Designing a minibinder against a Corynebacterium YchJ-like protein

The target was a YchJ-like middle NTF2-like domain-containing protein from Corynebacterium, possibly a single domain of it. Its sequence was: MSNQVTACPCMTSLPFHECCQPLINFSKIAPTATALMRSRFTAFAIGNPQYLAATWHPLTRPTDLELDPALVWTRLIVHDSTQGGLLDTEGTVDFTACYEFEGSRGKHHERSHFTRVEGLWTYVNGIVT

The site lay across several helices and their adjoining loops, where hydrophobic side chains mixed with amides and accessible backbone. The starting binder had 76 residues, with four strands and a helix: QNNYGMKYMSLDLEKDGKSYTANVNQFDEDGKIKQNIPLFDEKMNEPLKVLFIDGKRSEEELEKLAEEFLEEVLSQ

Modelled complex:
């Protein structure tokens, strides 16, 4: 049997290759703000800064994005969203990203704002609590 | 850090004094290794275009494909 069925880090219960992989390799476009947010979490979890930079709103994108390999993203919980659908141009996603760092566990809670740039969803900024 | 079998490599390209990046991805699709090449200019967030490759090419072959792909994209 094939061993290609590895659950996506973003917690949709889909295999990675049917979920975030085609977004992260630029084969497909995230259709909603929530799909973009899940794909960005996966990019953090697998260490893919190219996708993160490409999906960051041009006005808010960091100039020197470096991912810390000691920061291991382990779980994503999406709590709520507003707008961000197929016909929307803005949206928010409320989520908690769980991580491990130097043997300690932590959580990152954020309400993130997304907008379309030339039809594509992008991450703008968020309120961390 | 688990990359779920997905690897990438960036190739820097130049044409007519302008810089481009071909970001080669390698991934598993249906139990087969595949590659693709999203092409970026210096100032855009999204790829200009993506070349899809069935199977795995050597690094030398990928460099040649990326250069040919850039020429094709710019001629459109």
């Amino acid at each position: 049997m094939s061993n290609q069925v590895t659950a996506c880090p973003c917690m949709t219960s889909l295999p990675f290759h049917e979920c975030c992989q085609p977004l992260i390799n630029f084969s497909k476009i995230a259709p909603t703000a929530t799909a973009l947010m899940r794909s960005r979490f996966t990019a953090f979890a697998i260490g893919n800064p190219q996708y993160l930079a490409a999906t960051w709103h041009p006005l808010t994108r960091p100039t020197d994005l470096e991912l810390d390999p000691a920061l291991v993203w382990t779980r994503l919980i999406v709590h709520d969203s507003t707008q961000g659908g197929l016909l929307d141009t803005e949206g928010t996603v409320d989520f908690t990203a769980c991580y491990e760092f130097e043997g300690s566990r932590g959580k990152h809670h954020e309400r993130s704002h997304f907008t379309r740039v030339e039809g594509l969803w992008t991450y703008v900024n968020g309120i961390v609590t | 850090q688990n990359n779920y079998g997905m690897k990438y490599m960036s190739l820097d390209l130049e044409k007519d004094g302008k810089s481009y990046t071909a970001n080669v991805n390698q991934f598993d699709e249906d139990g087969k290794i595949k590659q693709n090449i999203p092409l970026f200019d210096e100032k855009m967030n999204e790829p200009l275009k993506v070349l899809f490759i069935d199977g795995k090419r050597s690094e030398e072959e990928l460099e040649k494909l990326a250069e040919e792909f850039l020429e094709e994209v710019l001629s459109q």

Binder Tyr4 and Met6 initially sat around target Phe16, while binder Pro38, Phe40 and Pro47 gathered around target Phe26. All structures and binding effects described here were computed, and none was measured at the bench. Each trial was compared with the parent, meaning the best design up to that point.

Trial 1. The binder replacements were Asn23 to Phe, Asp28 to Pro and Glu46 to Phe. Asn23 had rested on target Gln50, the Asp28 backbone had hydrogen-bonded to target Gln21, and Glu46 had lain against target Leu120, near Glu118. The predicted grip on the target tightened, and this variant became the parent. Positions 23 and 28 kept their contacts, while Phe46 packed against target Thr55 and Leu120. Binder Met44 and Asn45 gained hydrogen bonds to target Arg61 and Ala54, respectively. Exchanging a repelled carboxylate for a hydrophobic ring plausibly helped, although no replacement was isolated.

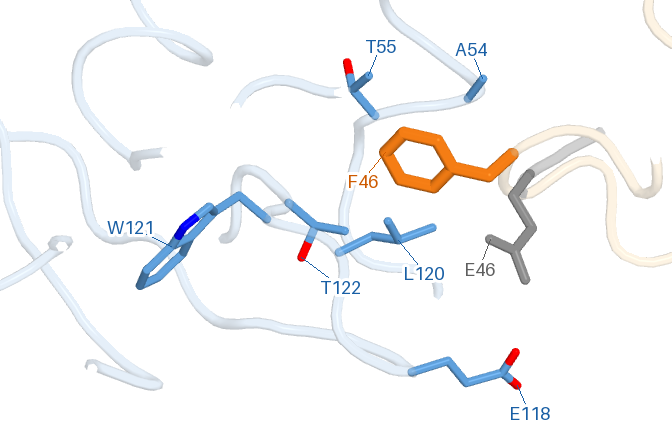
Binder Glu46 to Phe near target Thr55, Glu118 and Leu120, with the old side chain gray, the new one orange and target residues blue. In every panel, a dashed line is a polar contact in that particular model; the text follows the consensus of the predictions, so the two can differ.

Trial 2. Binder Met6 to Arg was paired with Phe40 to Arg. The methionine had nestled against target Phe16, Ile24 and Asn25, and the phenylalanine against target Phe26. Introducing the arginines sharply lowered the predicted affinity, and the parent stayed. The variant could not be placed reliably, but charged groups probably suited these largely nonpolar patches poorly.

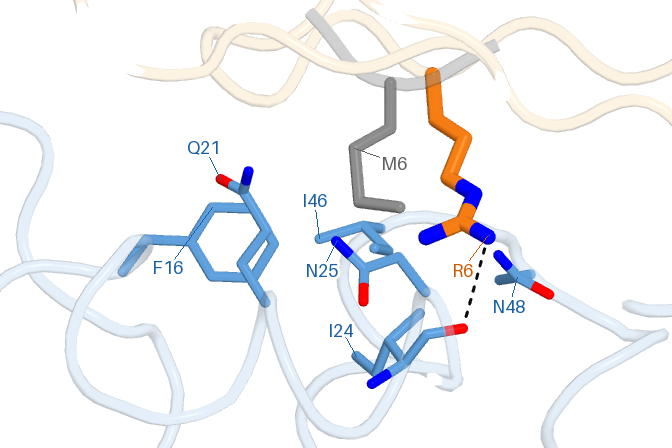
Binder Met6 to Arg, with target Phe16, Ile24 and Asn25.

Trial 3. Binder Met6 to Val came with Val50 to Leu. Met6 had covered the patch around target Phe16, and Val50 had touched target Phe26. The computed binding outlook was strongly negative, and neither was kept. No dependable complex emerged. A short, branched valine may have lacked methionine's reach, or leucine may have crowded target Phe26.

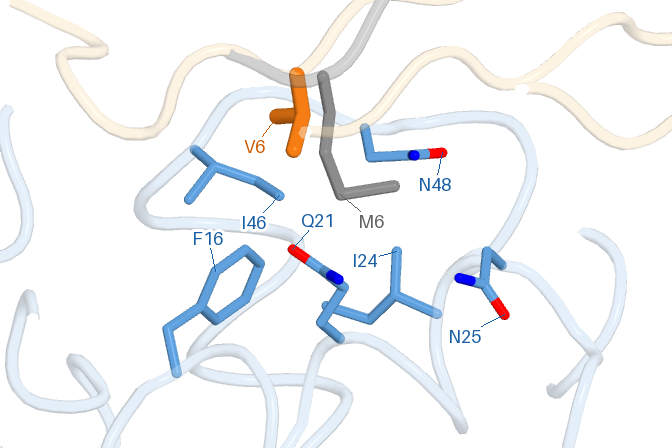
Binder Met6 to Val, with target Phe16, Ile24 and Asn25.

Trial 4. The binder took Asn3 to Val and Pro38 to Val. Asn3 had grazed target Ile46, whereas Pro38 had lain against target Phe26. In this mutant, predicted binding was greatly diminished, so the parent stood. With no credible placement to inspect, loss of the proline ring's fit against the aromatic side chain was only a suspicion.

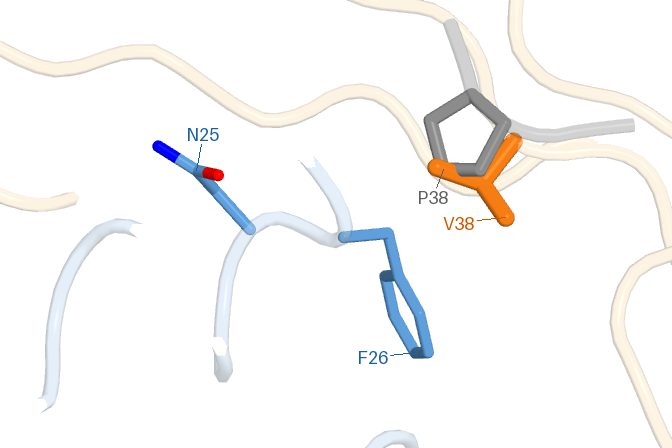
Binder Pro38 to Val, with target Asn25 and Phe26.

Trial 5. Binder Gly31 to Tyr accompanied Asn45 to Ile. Gly31 had brushed target Asn3, and Asn45 had hydrogen-bonded to the backbone of target Ala54. The modelled grip loosened severely, and the pair was dropped. The binder's position became uncertain. Its loop may have needed glycine's conformational freedom, but this trial could not separate the two replacements.

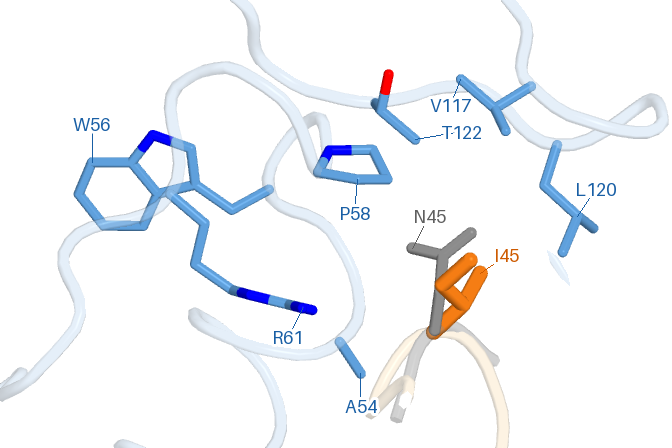
Binder Asn45 to Ile, with target Ala54, Pro58, Arg61 and Val117.

Trial 6. The binder replacements were Tyr4 to Leu and Met6 to Leu. Tyr4 had spanned target Thr6, Pro9, Phe16 and Ile46, beside the methionine's patch. Introducing the leucines lowered the expected affinity, and the parent was retained. Leu6 still reached target Phe16, Gln21 and Ile24, but Leu4 found no lasting contact, and binder Asn45 and Phe46 changed some partners. Losing the broad tyrosine ring seemed the likeliest cost.

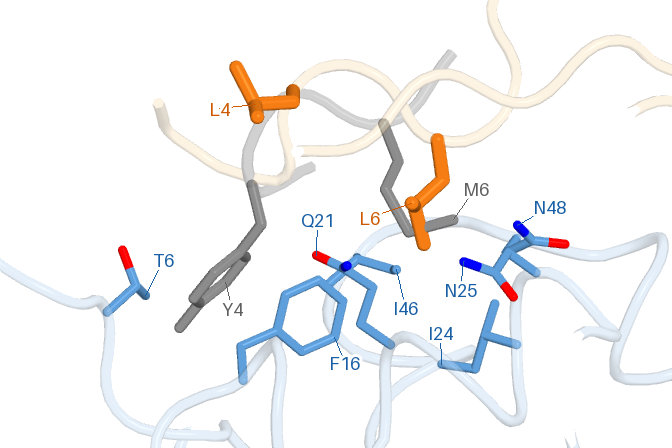
Binder Tyr4 to Leu and Met6 to Leu, with target Thr6, Phe16, Ile24 and Ile46.

Trial 7. Binder Asn2 to Arg was combined with Lys43 to Gln. Asn2 had skimmed target Ala45 and Ile46, while Lys43 had made a salt bridge to target Glu118 and a backbone hydrogen bond to target Arg61. The predicted outlook for binding was negative, and the parent stayed. Arg2 remained peripheral, and Gln43 kept the backbone bond without the salt bridge, suggesting that the charge mattered. Binder Asn45 also switched its hydrogen bond from target Ala54 to Arg61.

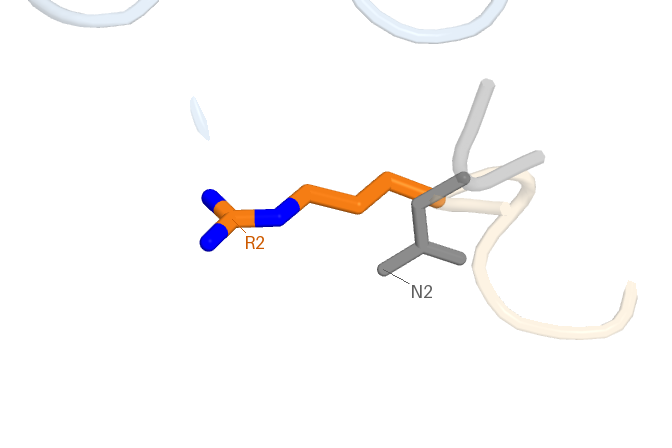
Binder Asn2 to Arg, with no target residue near enough to draw.

Trial 8. The sole replacement was binder Tyr8 to Thr, on the first strand, where the ring had made only glancing contact with target Asn48 and Pro49. The mutant's computed binding was enhanced, and it became the parent. Thr8 hydrogen-bonded to target Asn48 and engaged target Gln50 through both packing and a backbone hydrogen bond. A small hydroxyl-bearing residue apparently fitted these amides better. Elsewhere, binder Phe23 reached target Phe26, and binder Phe46 exchanged target Thr55 for Ile29. Binder Asn45 lost its bond to target Ala54, and binder Val50 its packing against target Phe26.

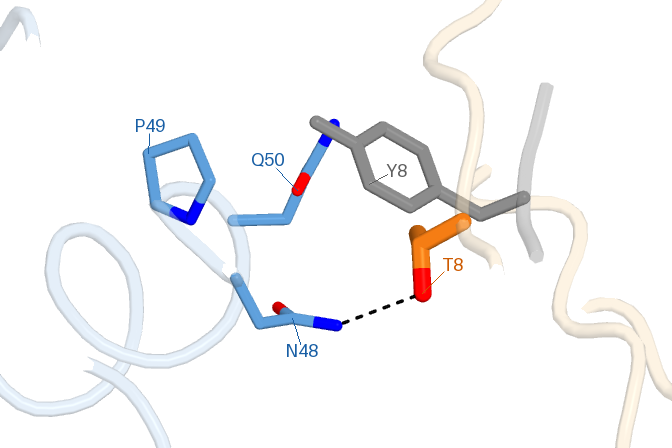
Binder Tyr8 to Thr, with target Asn48, Pro49 and Gln50.

Trial 9. The binder received Phe23 to His, Glu29 to Ile and Pro47 to Leu. Phe23 had contacted target Phe26 and Gln50, Pro47 had also met target Phe26, and Glu29 had lacked a steady partner. The predicted grip loosened, and the set was discarded. His23 retained only target Gln50, Leu47 disengaged, and Ile29 scarcely reached target Gln21. Binder Lys43 also lost its salt bridge. New contacts from binder Asn36, Phe46 and Leu48 apparently could not make up for this and the disturbed packing around target Phe26.

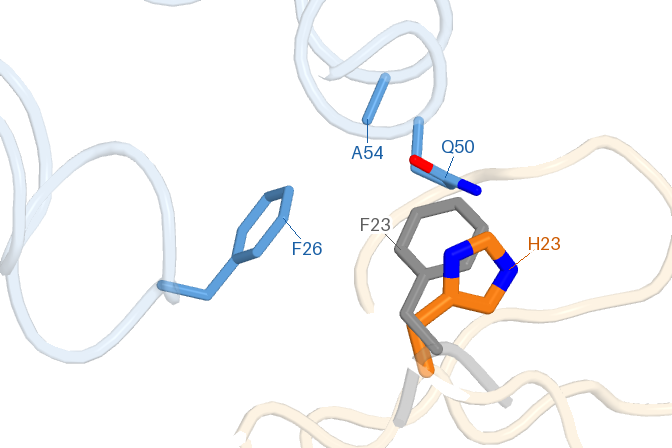
Binder Phe23 to His, with target Phe26, Gln50 and Ala54.

Trial 10. Binder Tyr4 to Gln was paired with Pro38 to Thr. The original rings had rested on the target's Phe16 patch and Phe26, respectively. Introducing these polar residues greatly lowered the modelled affinity, and the parent stood. No trustworthy arrangement remained, though the result fitted a need for nonpolar rings at one or both positions.

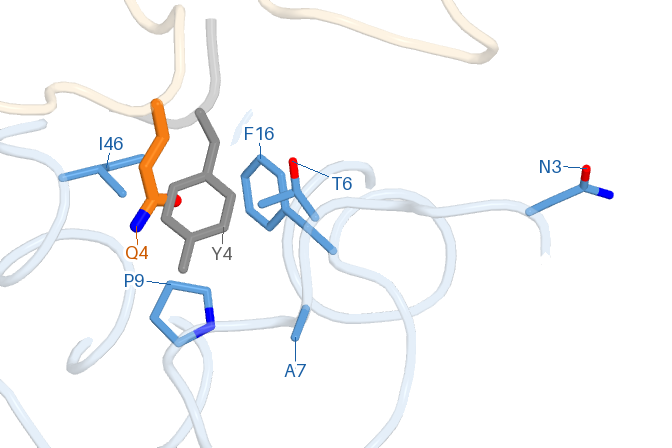
Binder Tyr4 to Gln, with target Thr6, Pro9, Phe16 and Ile46.

Trial 11. Binder Met9 to Thr came with Phe52 to His. The old side chains had lightly touched target Gln50 and Ser27, respectively. The computed binding outlook was positive, and both were carried forward. Thr9 still only grazed target Gln50, and His52 had no persistent partner, so the contacts did not explain the gain.

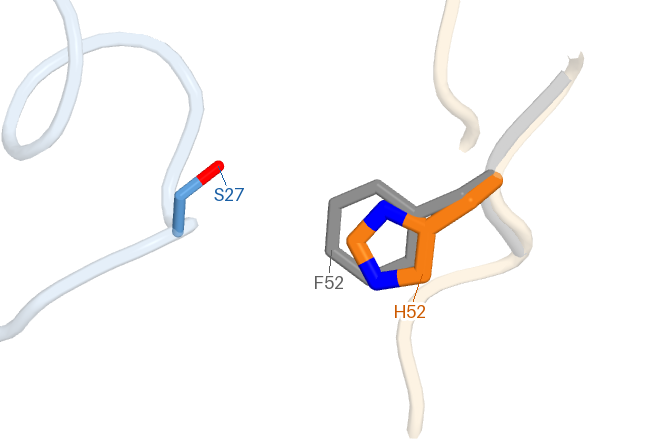
Binder Phe52 to His, with target Ser27.

Trial 12. The binder replacements were Thr8 to Asn, Ser10 to Thr and Phe46 to Ser. Thr8 had engaged target Asn48 and Gln50, Ser10 had brushed that same glutamine, and Phe46 had covered target Ile29 and Leu120. Predicted binding was diminished in the mutant, which was set aside. Asn8 and Thr10 both hydrogen-bonded to target Gln50, but the bond to target Asn48 disappeared and Ser46 hardly reached target Leu120. Binder Tyr4, Asn25 and Phe27 also lost contacts. Together these losses probably outweighed the new bonds.

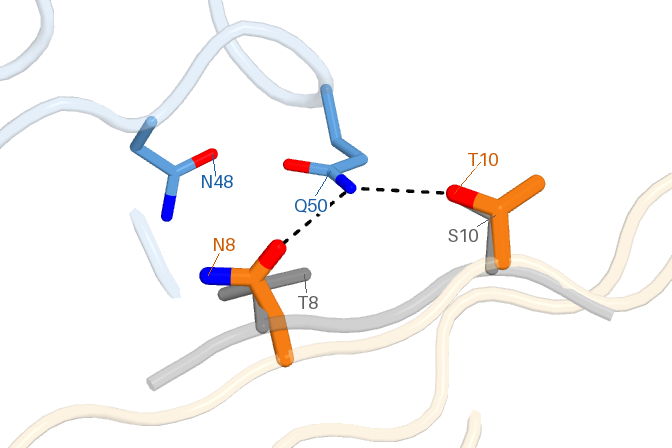
Binder Thr8 to Asn and Ser10 to Thr, with target Asn48 and Gln50.

Trial 13. Binder Met44 to Leu was combined with Asn45 to Ile. Both old residues had sat loosely by target Ala54 and Arg61, with Asn45 also skimming target Pro58, Val117, Glu118 and Leu120. The modelled grip tightened, giving a new parent. Leu44 packed against target Ala53, Ala54 and Arg61, with a backbone hydrogen bond to the arginine, while Ile45 settled on target Pro58 and Val117. Branched hydrophobic side chains seemed to fill this surface better. Ile45 had also appeared in trial 5, which pointed to Gly31 to Tyr as the trouble there, although the parents differed.

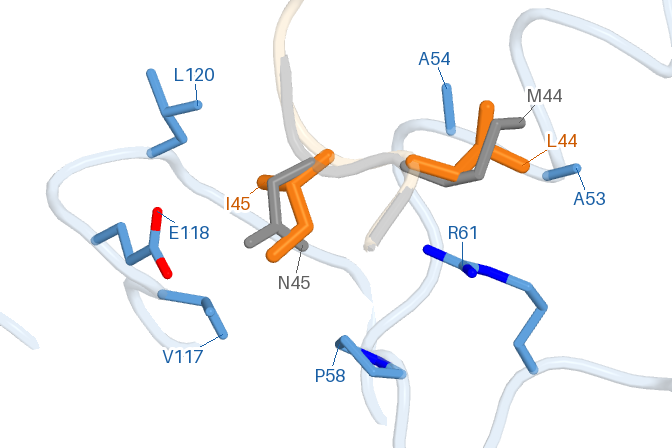
Binder Met44 to Leu and Asn45 to Ile, with target Ala53, Ala54, Pro58, Arg61 and Val117.

Trial 14. Binder Lys49 to Ile and Leu51 to Glu altered the fourth strand, where neither residue had steadily contacted the target. Introducing them sharply lowered the predicted affinity, and the parent stayed. The complex was too uncertain to interpret, but an effect on the binder's own sheet was possible.

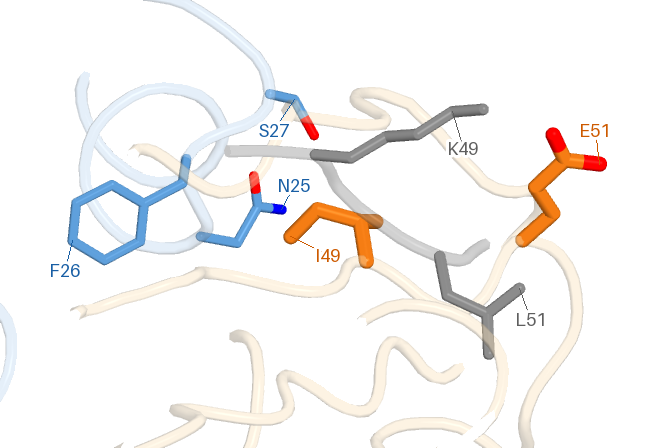
Binder Lys49 to Ile and Leu51 to Glu, overlaid on the parent's pose, with target Asn25, Phe26 and Ser27.

Trial 15. The binder took Gln35 to Lys, Leu51 to Glu and Ser75 to Ala, all at positions without lasting target contacts. The computed binding outlook was strongly negative, and none was kept. No reliable binding mode emerged. The recurrence of Glu51 suggested that a charge there might disturb the fold, though it was never tested alone.

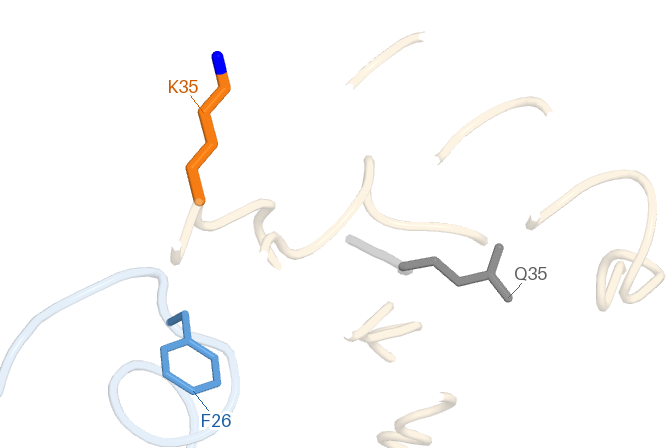
Binder Gln35 to Lys, overlaid on the parent's pose, with target Phe26.

Trial 16. Binder Lys49 to Ile accompanied His52 to Asp. Lys49 had lacked a regular target partner, and His52 had just brushed target Ser27 in this parent. The mutant's expected binding was greatly diminished, and the parent remained. Its placement was again doubtful, and either replacement could have unsettled the fourth strand.

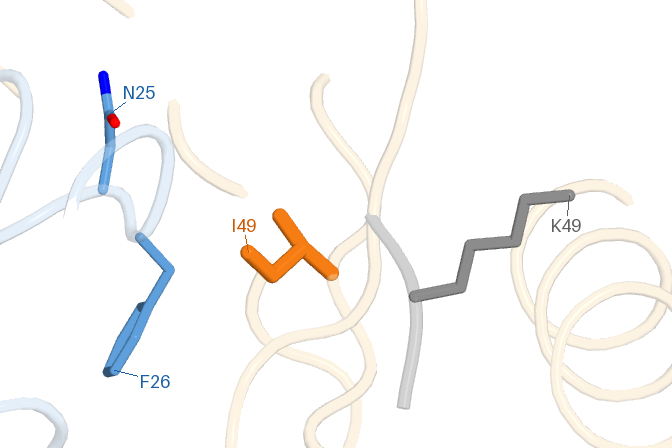
Binder Lys49 to Ile, overlaid on the parent's pose, with target Asn25 and Phe26.

Trial 17. Binder Gln26 to Thr changed a second-strand residue that had made no sustained target contact. The predicted grip neither tightened nor loosened appreciably, and the parent was kept. Thr26 likewise stayed off the target, which probably explained the tolerance, although binder Tyr4 lost a hydrogen bond to the backbone of target Ala7.

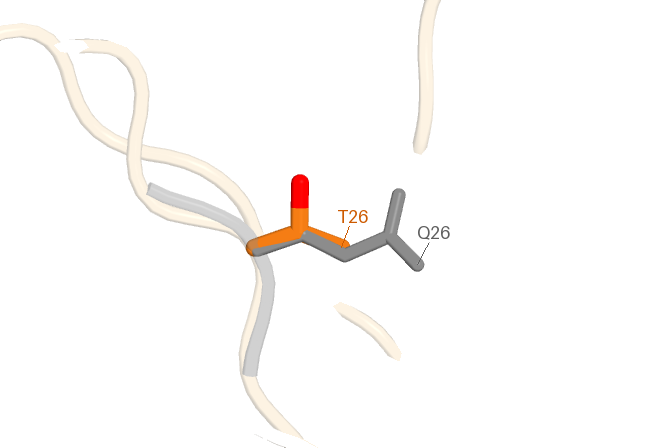
Binder Gln26 to Thr, with no target residue near enough to draw.

Trial 18. Binder Val24 to Phe was paired with Lys49 to Ile. Neither old residue had consistently touched the target. Introducing the pair greatly lowered the computed affinity, and it was dropped. Neither new residue engaged the target, so contacts offered no explanation. Every variant carrying Ile49 had fared badly, hinting at an indirect role for the lysine, but each had carried another replacement too.

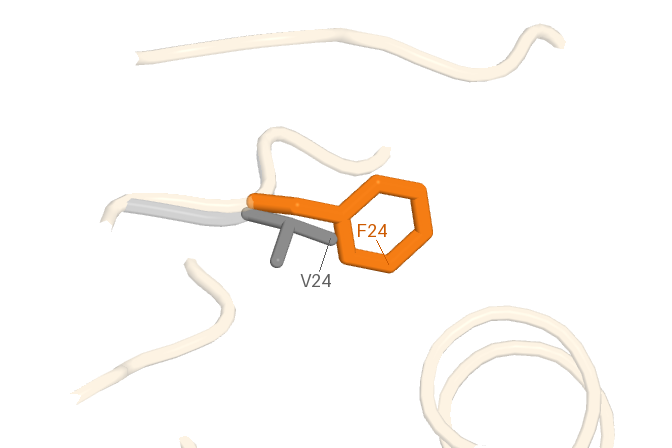
Binder Val24 to Phe, with no target residue near enough to draw.

The best design came from trial 13. It had a confidently modelled interface and was predicted to bind far better than the start. It carried Tyr8 to Thr, Met9 to Thr, Asn23 to Phe, Asp28 to Pro, Met44 to Leu, Asn45 to Ile, Glu46 to Phe and Phe52 to His, giving this sequence: QNNYGMKTTSLDLEKDGKSYTAFVNQFPEDGKIKQNIPLFDEKLIFPLKVLHIDGKRSEEELEKLAEEFLEEVLSQ

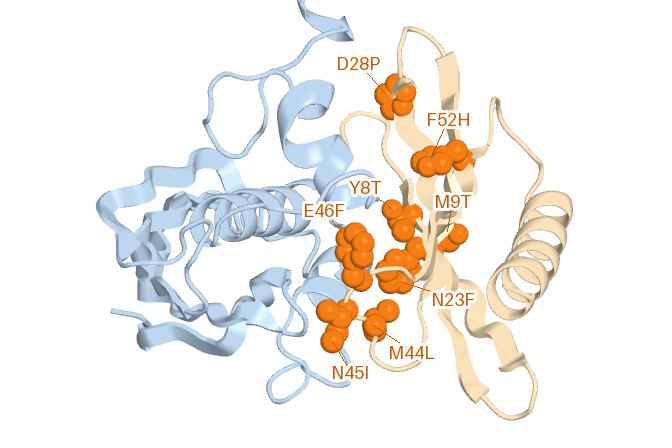
The final complex, with the target pale blue, the binder pale orange and side chains that differ from the start as orange spheres.

Overall, the predictions favored hydrophobic coverage of three target patches. Around target Phe16, they preferred the binder's broad Tyr4 ring and flexible Met6. Around target Phe26, they preferred a cluster of rings from binder Phe23, Pro38, Phe40 and Pro47. Across target Ala54, Pro58, Val117, Leu120 and Ile29, they favored branched aliphatic residues at binder positions 44 and 45 and an aromatic one at 46.

The favored polar contacts were a small hydroxyl-bearing residue at binder position 8, facing target Asn48 and Gln50, and a positive charge at binder position 43, facing target Glu118. Binder Asn25 and Asn36 also hydrogen-bonded to the backbone of target Asn25, though neither was varied. Only the Thr8 gain was isolated, so the other preferences rested on combined replacements. With that caution, the predictions argued against shortening the hydrophobic anchors or making them polar, placing an acid beside target Glu118, or assuming that binder Gly31, Lys49 and Leu51 were free to change because they made little contact with the target.